# Designing a minibinder against a Rozella allomycis FAR1 domain

A phenylalanine on a helix near the target's C-terminus stood out at this site, with isoleucines and leucines from the starting binder gathered around it. The target was a FAR1 domain-containing protein from Rozella allomycis, and the binder was an 88-residue, four-helix miniprotein. All structures and binding effects here were model predictions, and experiments might show otherwise.

Target: MCADNNSYVCDPSYVSHMNEYVSAVGELELTSVAIKERILNESKSLGYALSVVRTDKNIIILGCSRSKYPSCLARVRISTYKAEIGKIALHVFDHNHPPSDKVTTFPDNVDDAIRSFIKAQMKFVSNTYCHTGNVSSQSYPYKYNSDKMETFRKELRESNMIH

Starting binder: MSEEEEIAKIILKQIKEIFELAKKIVKEPLSEEERRKLRRRIFKILREMRKQMSAEDILELLKEYAEEKGAEEEVYAYVVIMAKIVLQ

Backbone model:
């Protein structure tokens, strides 16, 4: 069976997320290599492993594997701007094939929030989620001064009582 | 008021502003220029917080704020994504 499918319609939530992600990354004044790594990692976590299709001194082009997905149009073109700073000149995330079922190693706390965002975008959730609930009590591995965290929690609770 | 309590109030104000800006970006029909302006303000605040604490601690504080205030899921998700982008 051919790996790509020109009649396949890419999930609009993935496309929207990656377009917003790329816009945000483009504002950080990162090198072209750093931009590449960010985009590769984010897309891979959502089921679309991109690769470097072409690289020159001034250009990095990302896309799907040519041997596996020869007609997929998904592409990111990153050019050098002001010597070291990269600029995203083109981004298309409309793949002609489904994502991999083997999505992905988010960190636990951040992953739950990101998964909720992706689910909301994919299902076009319109309402009323006020609380993520499961964003975890697993704060112990974080080594920020626990006295400062507890002081913050106290101030946060007190800010509710003032209202 | 102790110095630690003053710092906590400053951080709380910074996080409150982040969520207010994110809510506008997510919920209001803004022009692309307006969205970019608000996003840059979010990044600036996060970078200032990063000078004082780790990215992991910032994400923990954002999570606790969202839970205590009952932030909408899509607003919280947007904040986390922007924080992940800028705090590496």
């Amino acid at each position: 069976m051919c790996a790509d499918n020109n009649s396949y319609v890419c999930d609009p939530s993935y496309v929207s997320h990656m377009n917003e992600y790329v816009s945000a990354v483009g504002e950080l004044e990162l090198t072209s290599v750093a931009i590449k790594e960010r985009i590769l990692n984010e897309s891979k976590s959502l089921g679309y492993a991109l690769s470097v299709v072409r690289t020159d001194k001034n250009i990095i082009i990302l896309g799907c594997s040519r041997s596996k997905y020869p007609s997929c149009l998904a592409r990111v073109r990153i050019s050098t701007y002001k010597a070291e700073i990269g600029k995203i000149a083109l981004h298309v995330f409309d793949h002609n094939h489904p994502p991999s079922d083997k999505v992905t190693t988010f960190p636990d706390n951040v992953d739950d929030a990101i998964r909720s965002f992706i689910k909301a975008q994919m299902k076009f959730v319109s309402n009323t989620y006020c609380h993520t609930g499961n964003v975890s009590s697993q704060s112990y591995p974080y080594k920020y001064n626990s006295d400062k965290m507890e002081t913050f929690r106290k101030e946060l609770r007190e800010s509710n009582m003032i209202h | 008021m102790s110095e630690e309590e003053e710092i906590a109030k400053i951080i709380l104000k910074q996080i409150k502003e982040i969520f207010e800006l994110a809510k506008k970006i997510v919920k209001e029909p803004l022009s692309e220029e307006e969205r970019r302006k608000l996003r840059r303000r979010i990044f600036k605040i996060l970078r200032e917080m990063r000078k004082q604490m780790s990215a992991e601690d910032i994400l923990e504080l954002l999570k606790e704020y969202a839970e205590e205030k009952g932030a909408e899921e899509e607003v919280y998700a947007y904040v986390v994504i922007m924080a992940k982008i800028v705090l590496q």

## Trial 1: Asp57Met and Glu73Lys

The binder's Asp57, on helix 3, lay against target Tyr144 and hydrogen-bonded to its backbone, while Glu73, on helix 4, grazed target Tyr129. With both substitutions, the predicted hold was tighter, and this became the running best.

The pose shifted. Met57 lay across target Tyr144, Asn145, Ser146 and Met149, while Lys73 only brushed Asp108. Methionine's flexible, nonpolar chain plausibly suited that patch, but neither substitution was tested alone.

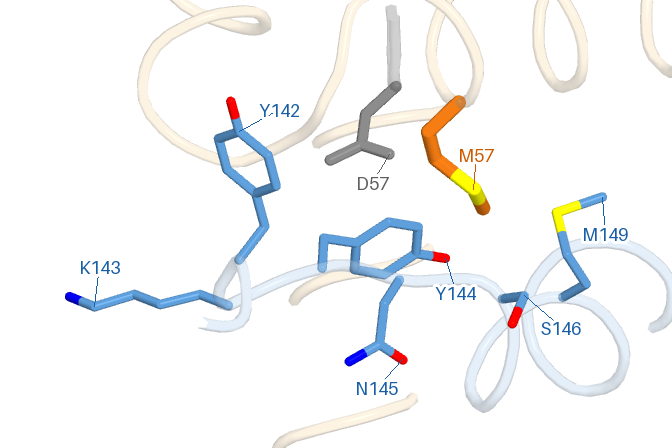
Asp57Met beside target Tyr144, Asn145, Ser146 and Met149, with the old side chain gray, the new one orange and target residues blue. In every panel, a dashed line is a polar contact in that particular model; the text counts only contacts that most of the models share.

## Trial 2: Arg35Lys and Arg39Glu

Both helix 2 arginines formed salt bridges with target Glu20, and Arg39 also touched Ser23 and Ala24. The mutant's predicted binding was greatly diminished.

No reliable pose emerged. Glu39 would have brought negative charge to an acidic surface, a likely problem, although Lys35 may have contributed.

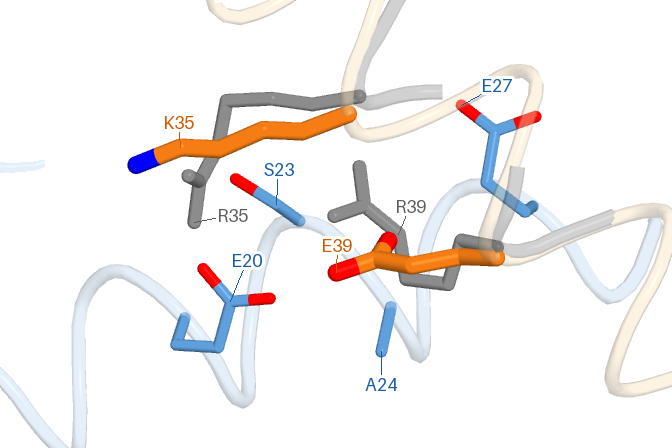
Arg35Lys and Arg39Glu laid onto the earlier pose, near target Glu20, Ser23, Ala24 and Glu27.

## Trial 3: Gln52Glu

Gln52, on helix 2, made backbone-to-backbone hydrogen bonds with target Lys143 and Tyr144. The computed effect of glutamate on binding was detrimental.

Those bonds survived, but farther away the binder's Lys84 lost target Glu42 and Phe117, and Ile81 lost His17. The added charge may have disturbed the fit, though the local contacts did not show how.

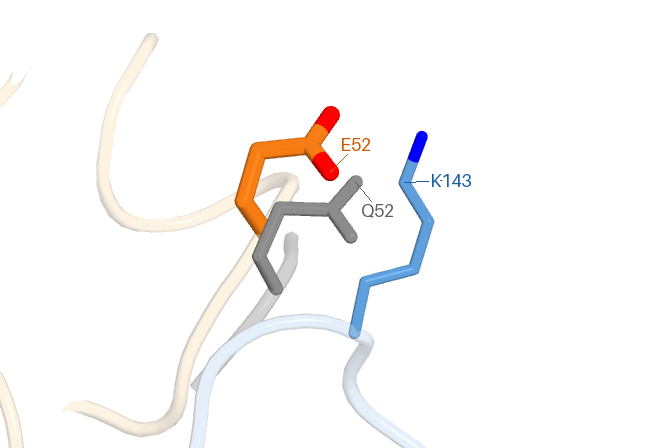
Gln52Glu beside target Lys143.

## Trial 4: Tyr65Val and Glu68Tyr

Both helix 3 residues rested on target Leu156, and Glu68 also hydrogen-bonded to Asn160. The pair rendered the modelled binder far less sticky toward the target.

The complex could not be placed with confidence. Valine might have been too short to cover Leu156, and Tyr68 might have disrupted the Asn160 bond, but their effects could not be separated.

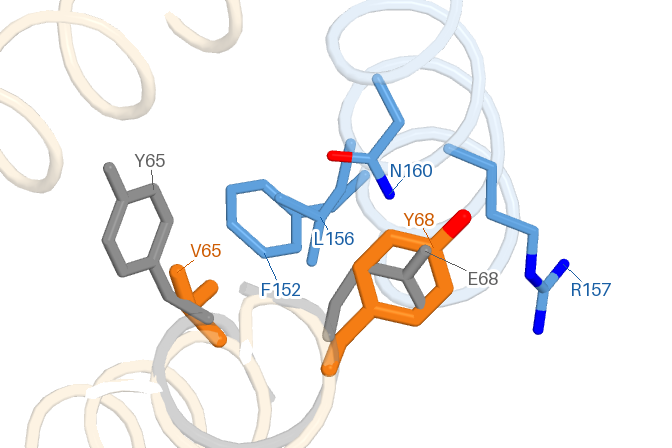
Tyr65Val and Glu68Tyr laid onto the earlier pose, near target Phe152, Leu156, Arg157 and Asn160.

## Trial 5: Lys84Pro

Lys84, on helix 4, formed a salt bridge with target Glu42 and leaned on Phe117. On this prediction, proline would make binding much weaker.

There was no dependable pose. Proline lacks both lysine's charge and a backbone NH for helical hydrogen bonding, so it probably removed the bridge and distorted the helix as well.

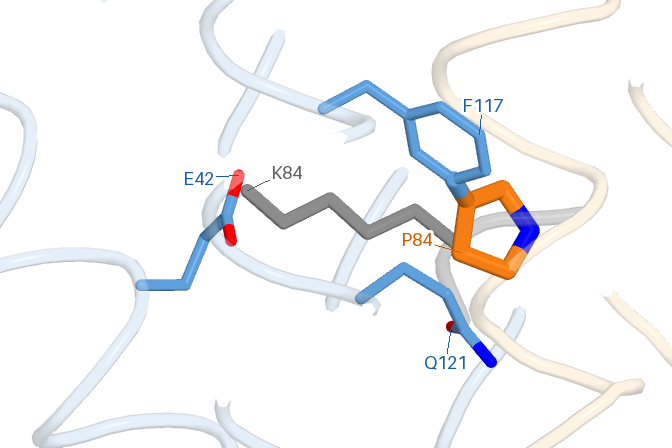
Lys84Pro near target Glu42, Phe117 and Gln121.

## Trial 6: Tyr65His

Tyr65, which sat against target Leu156, was now changed alone. Grafting histidine onto the running best sharply loosened its predicted grip.

The binding mode became uncertain. Histidine is smaller and more polar than tyrosine, so this position seemed to need a large, mostly nonpolar ring, which would also fit the valine result.

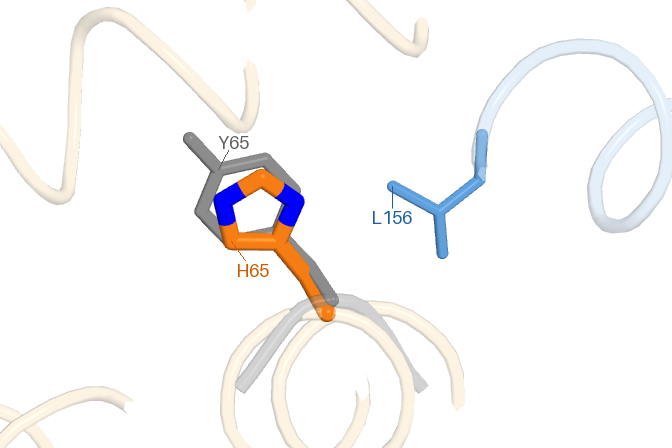
Tyr65His laid onto the earlier pose, beside target Leu156.

## Trial 7: Arg40Tyr

In the running best, Arg40 on helix 2 formed a salt bridge with target Glu27. With tyrosine there, the computed hold was far looser.

No convincing complex formed. The lost bridge or a poorly accommodated ring could have been responsible, and this trial could not distinguish them.

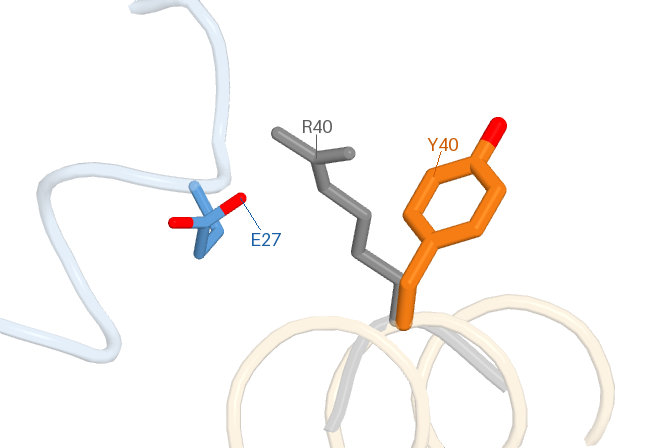
Arg40Tyr laid onto the earlier pose, beside target Glu27.

## Trial 8: Ile25Leu

Ile25, on helix 1, had only a glancing contact with target Glu20. The mutant's predicted binding was enhanced, and it became the running best.

Leu25 made no consistent target contact, but the binder's Arg39 gained a salt bridge with target Glu27, and Glu68 reached Arg157. The benefit was presumably indirect: leucine suits helices better than isoleucine and may have adjusted the bundle's packing.

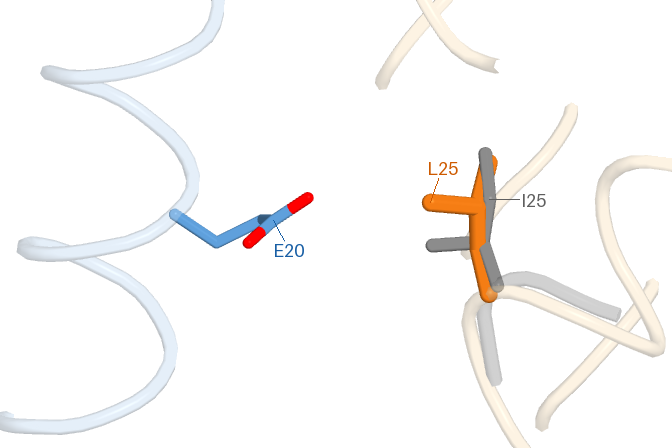
Ile25Leu near target Glu20.

## Trial 9: Gln52Leu

Gln52 still held target Lys143 and Tyr144 through its backbone. The predicted effect of leucine on binding was neutral, and it was not kept.

Leu52 retained those bonds, which needed no particular side chain. Alongside the glutamate result, this suggested that the position tolerated a nonpolar group better than a negative charge.

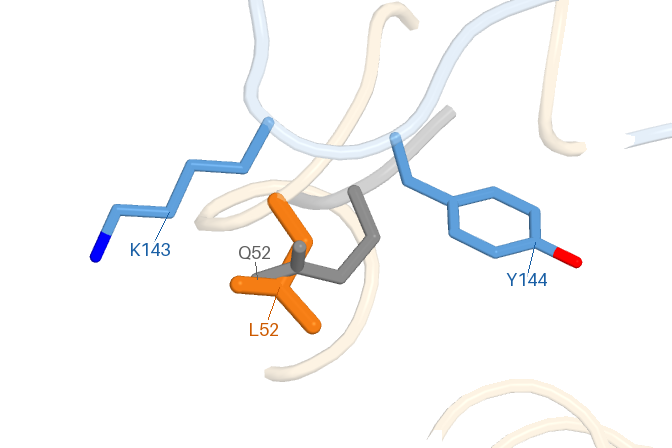
Gln52Leu beside target Lys143 and Tyr144.

## Trial 10: Ala8Asp

Ala8, on helix 1, nestled against target Thr151 and Glu155. Aspartate rendered the binder much less sticky in the model.

Asp8 hydrogen-bonded to target Tyr144 and Thr151, but it also pressed against Glu155. Nearby, the binder's Glu4 lost Thr151, and Glu5 lost its salt bridge with target Lys154. Crowding a carboxylate against another acid probably cost more than the new hydrogen bonds returned.

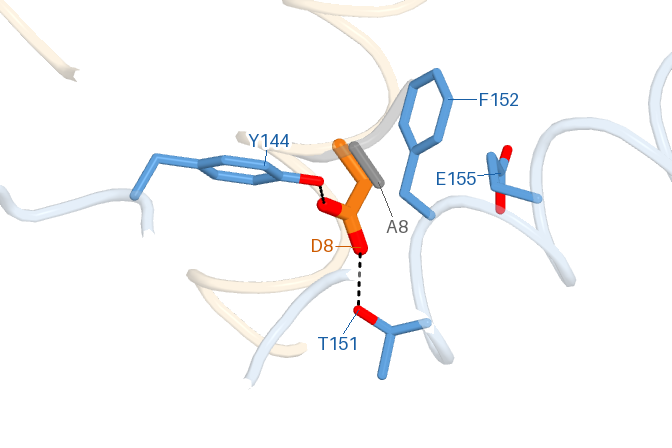
Ala8Asp among target Tyr144, Thr151, Phe152 and Glu155.

## Trial 11: Ile81Met

Ile81, on helix 4, touched target His17. On this prediction, methionine would make binding stronger, and the variant became the running best.

Met81 kept His17 and added Glu20 and Tyr21. The binder's Val80 picked up target Val110, while Tyr76 lost Ile114. The longer, unbranched side chain likely filled space that isoleucine could not reach.

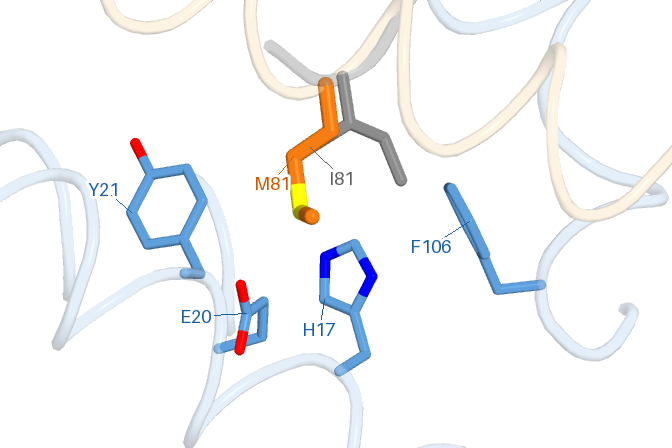
Ile81Met among target His17, Glu20, Tyr21 and Phe106.

## Trial 12: Arg39Lys and Glu56Tyr

Arg39 now bridged both target Glu20 and Glu27 while touching Ser23 and Ala24. Glu56, on helix 3, rested on target Ile118. Grafting both substitutions onto the running best loosened its modelled grip.

Lys39 kept the Glu20 bridge and hydrogen-bonded to Ser23 but lost Glu27, while Tyr56 stayed on Ile118. Arginine's broad guanidinium group may have spanned the two acids better, although the tyrosine could share the blame.

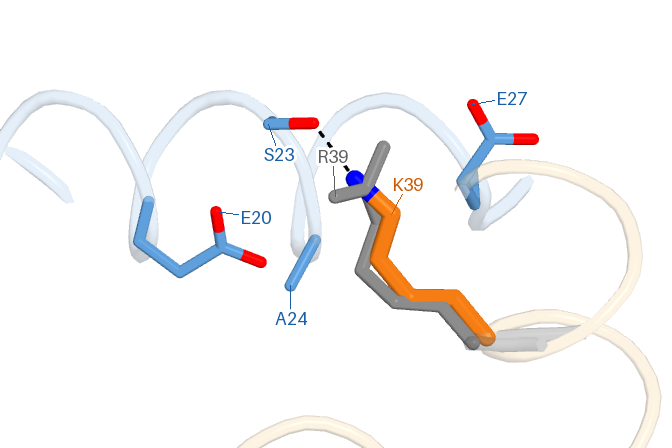
Arg39Lys near target Glu20, Ser23, Ala24 and Glu27.

## Trial 13: Glu56Asp

The binder's Glu56, lying against target Ile118, was next shortened to aspartate. The predicted hold was neither tighter nor looser, so glutamate stayed.

Asp56 still reached Ile118. The binder's Tyr76 regained target Ile114, while Ala77 lost Phe106 and Pro107. Either acid apparently sufficed for this modest contact.

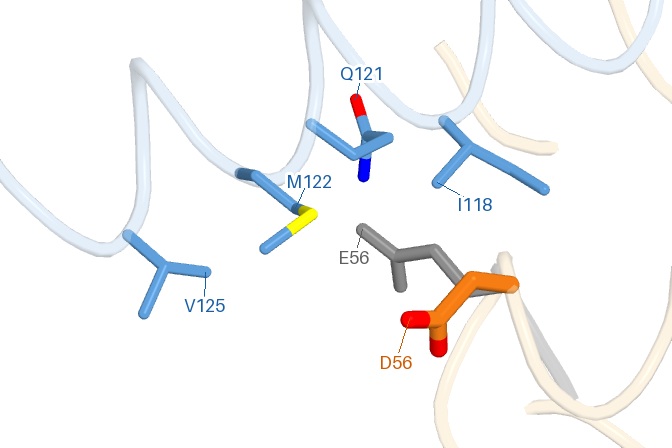
Glu56Asp near target Ile118, Gln121, Met122 and Val125.

## Trial 14: Arg39Tyr and Gln52Tyr

Arg39 paired with target Glu20 and Glu27, and Gln52 bonded to the backbone of Lys143 and Tyr144. The double mutant's computed binding was severely diminished.

No trustworthy pose remained. Tyr39 could form neither salt bridge, which seemed the likelier cause, but a bulky ring at position 52 was never tested alone.

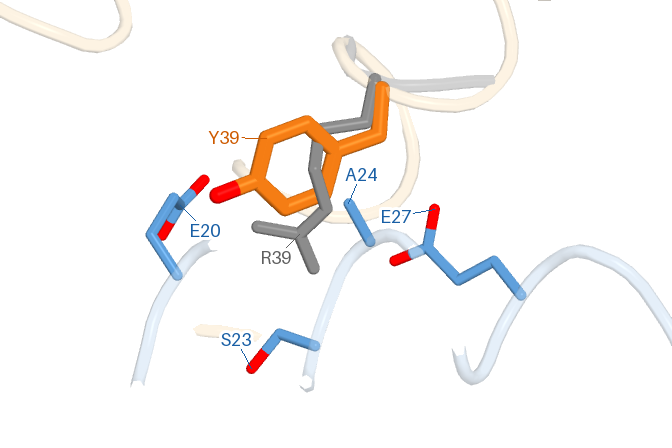
Arg39Tyr laid onto the earlier pose, near target Glu20, Ser23, Ala24 and Glu27.

## Trial 15: Arg40Leu

By this point, the binder's Arg40 only skimmed target Glu27. The predicted effect of leucine on binding was neutral, and it was not adopted.

Leu40 skimmed Glu27 too, while Met81 lost target Glu20 and Ile85 lost Ala24. Positive charge thus looked dispensable here. The earlier tyrosine result may have reflected ring bulk, or a background in which Arg40 still supplied the Glu27 bridge.

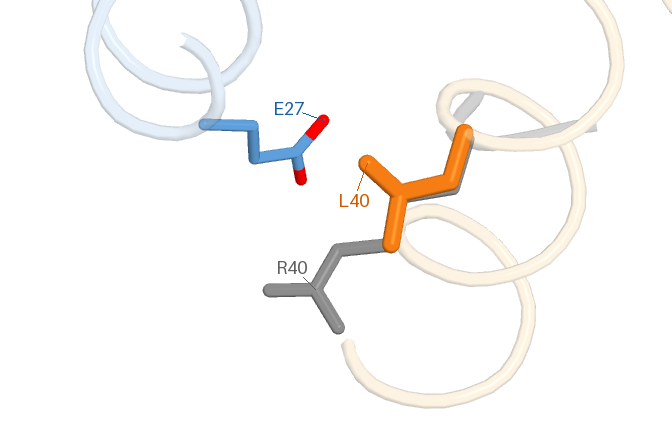
Arg40Leu beside target Glu27.

## The resulting design

The overall best came from trial 11 and carried Ile25Leu, Asp57Met, Glu73Lys and Ile81Met. Its predicted binding was far better than the starting design's, with a confidently modelled interface.

Final binder: MSEEEEIAKIILKQIKEIFELAKKLVKEPLSEEERRKLRRRIFKILREMRKQMSAEMILELLKEYAEEKGAEKEVYAYVVMMAKIVLQ

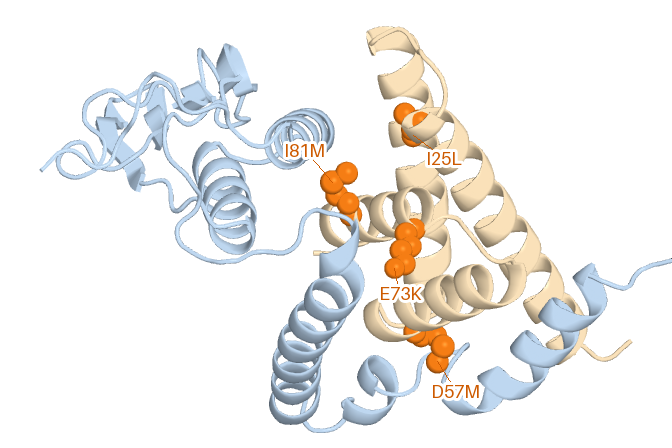
The whole final complex, with the target pale blue, the binder pale orange and side chains that differ from the start as orange spheres.

## What this target wants from a binder

The predictions favored nonpolar cover for target Phe152 and Leu156, supplied by the binder's Ile11, Leu12, Ile15, Leu61 and the large ring of Tyr65. They also favored a flexible methionine at 81, against target His17 and Tyr21. Met57 fitted beside target Met149, though it was tested only with Lys73, and Leu25 seemed to help indirectly.

Positive charge suited the target's acids, with the binder's Arg35 and Arg39 facing Glu20, Arg39 also reaching Glu27, and Lys84 meeting Glu42. Every variant replacing Arg39 fared worse, although each carried a second substitution. Position 52 worked through its backbone and accepted leucine, as did 40, while 56 accepted either acid.

The predictions argued against acids at binder positions 8 and 52, and probably 39, as well as smaller residues at 65, tyrosine at 40 and proline at 84. At position 8, beside target Glu155, they preferred a small, uncharged alanine to an aspartate with extra hydrogen bonds.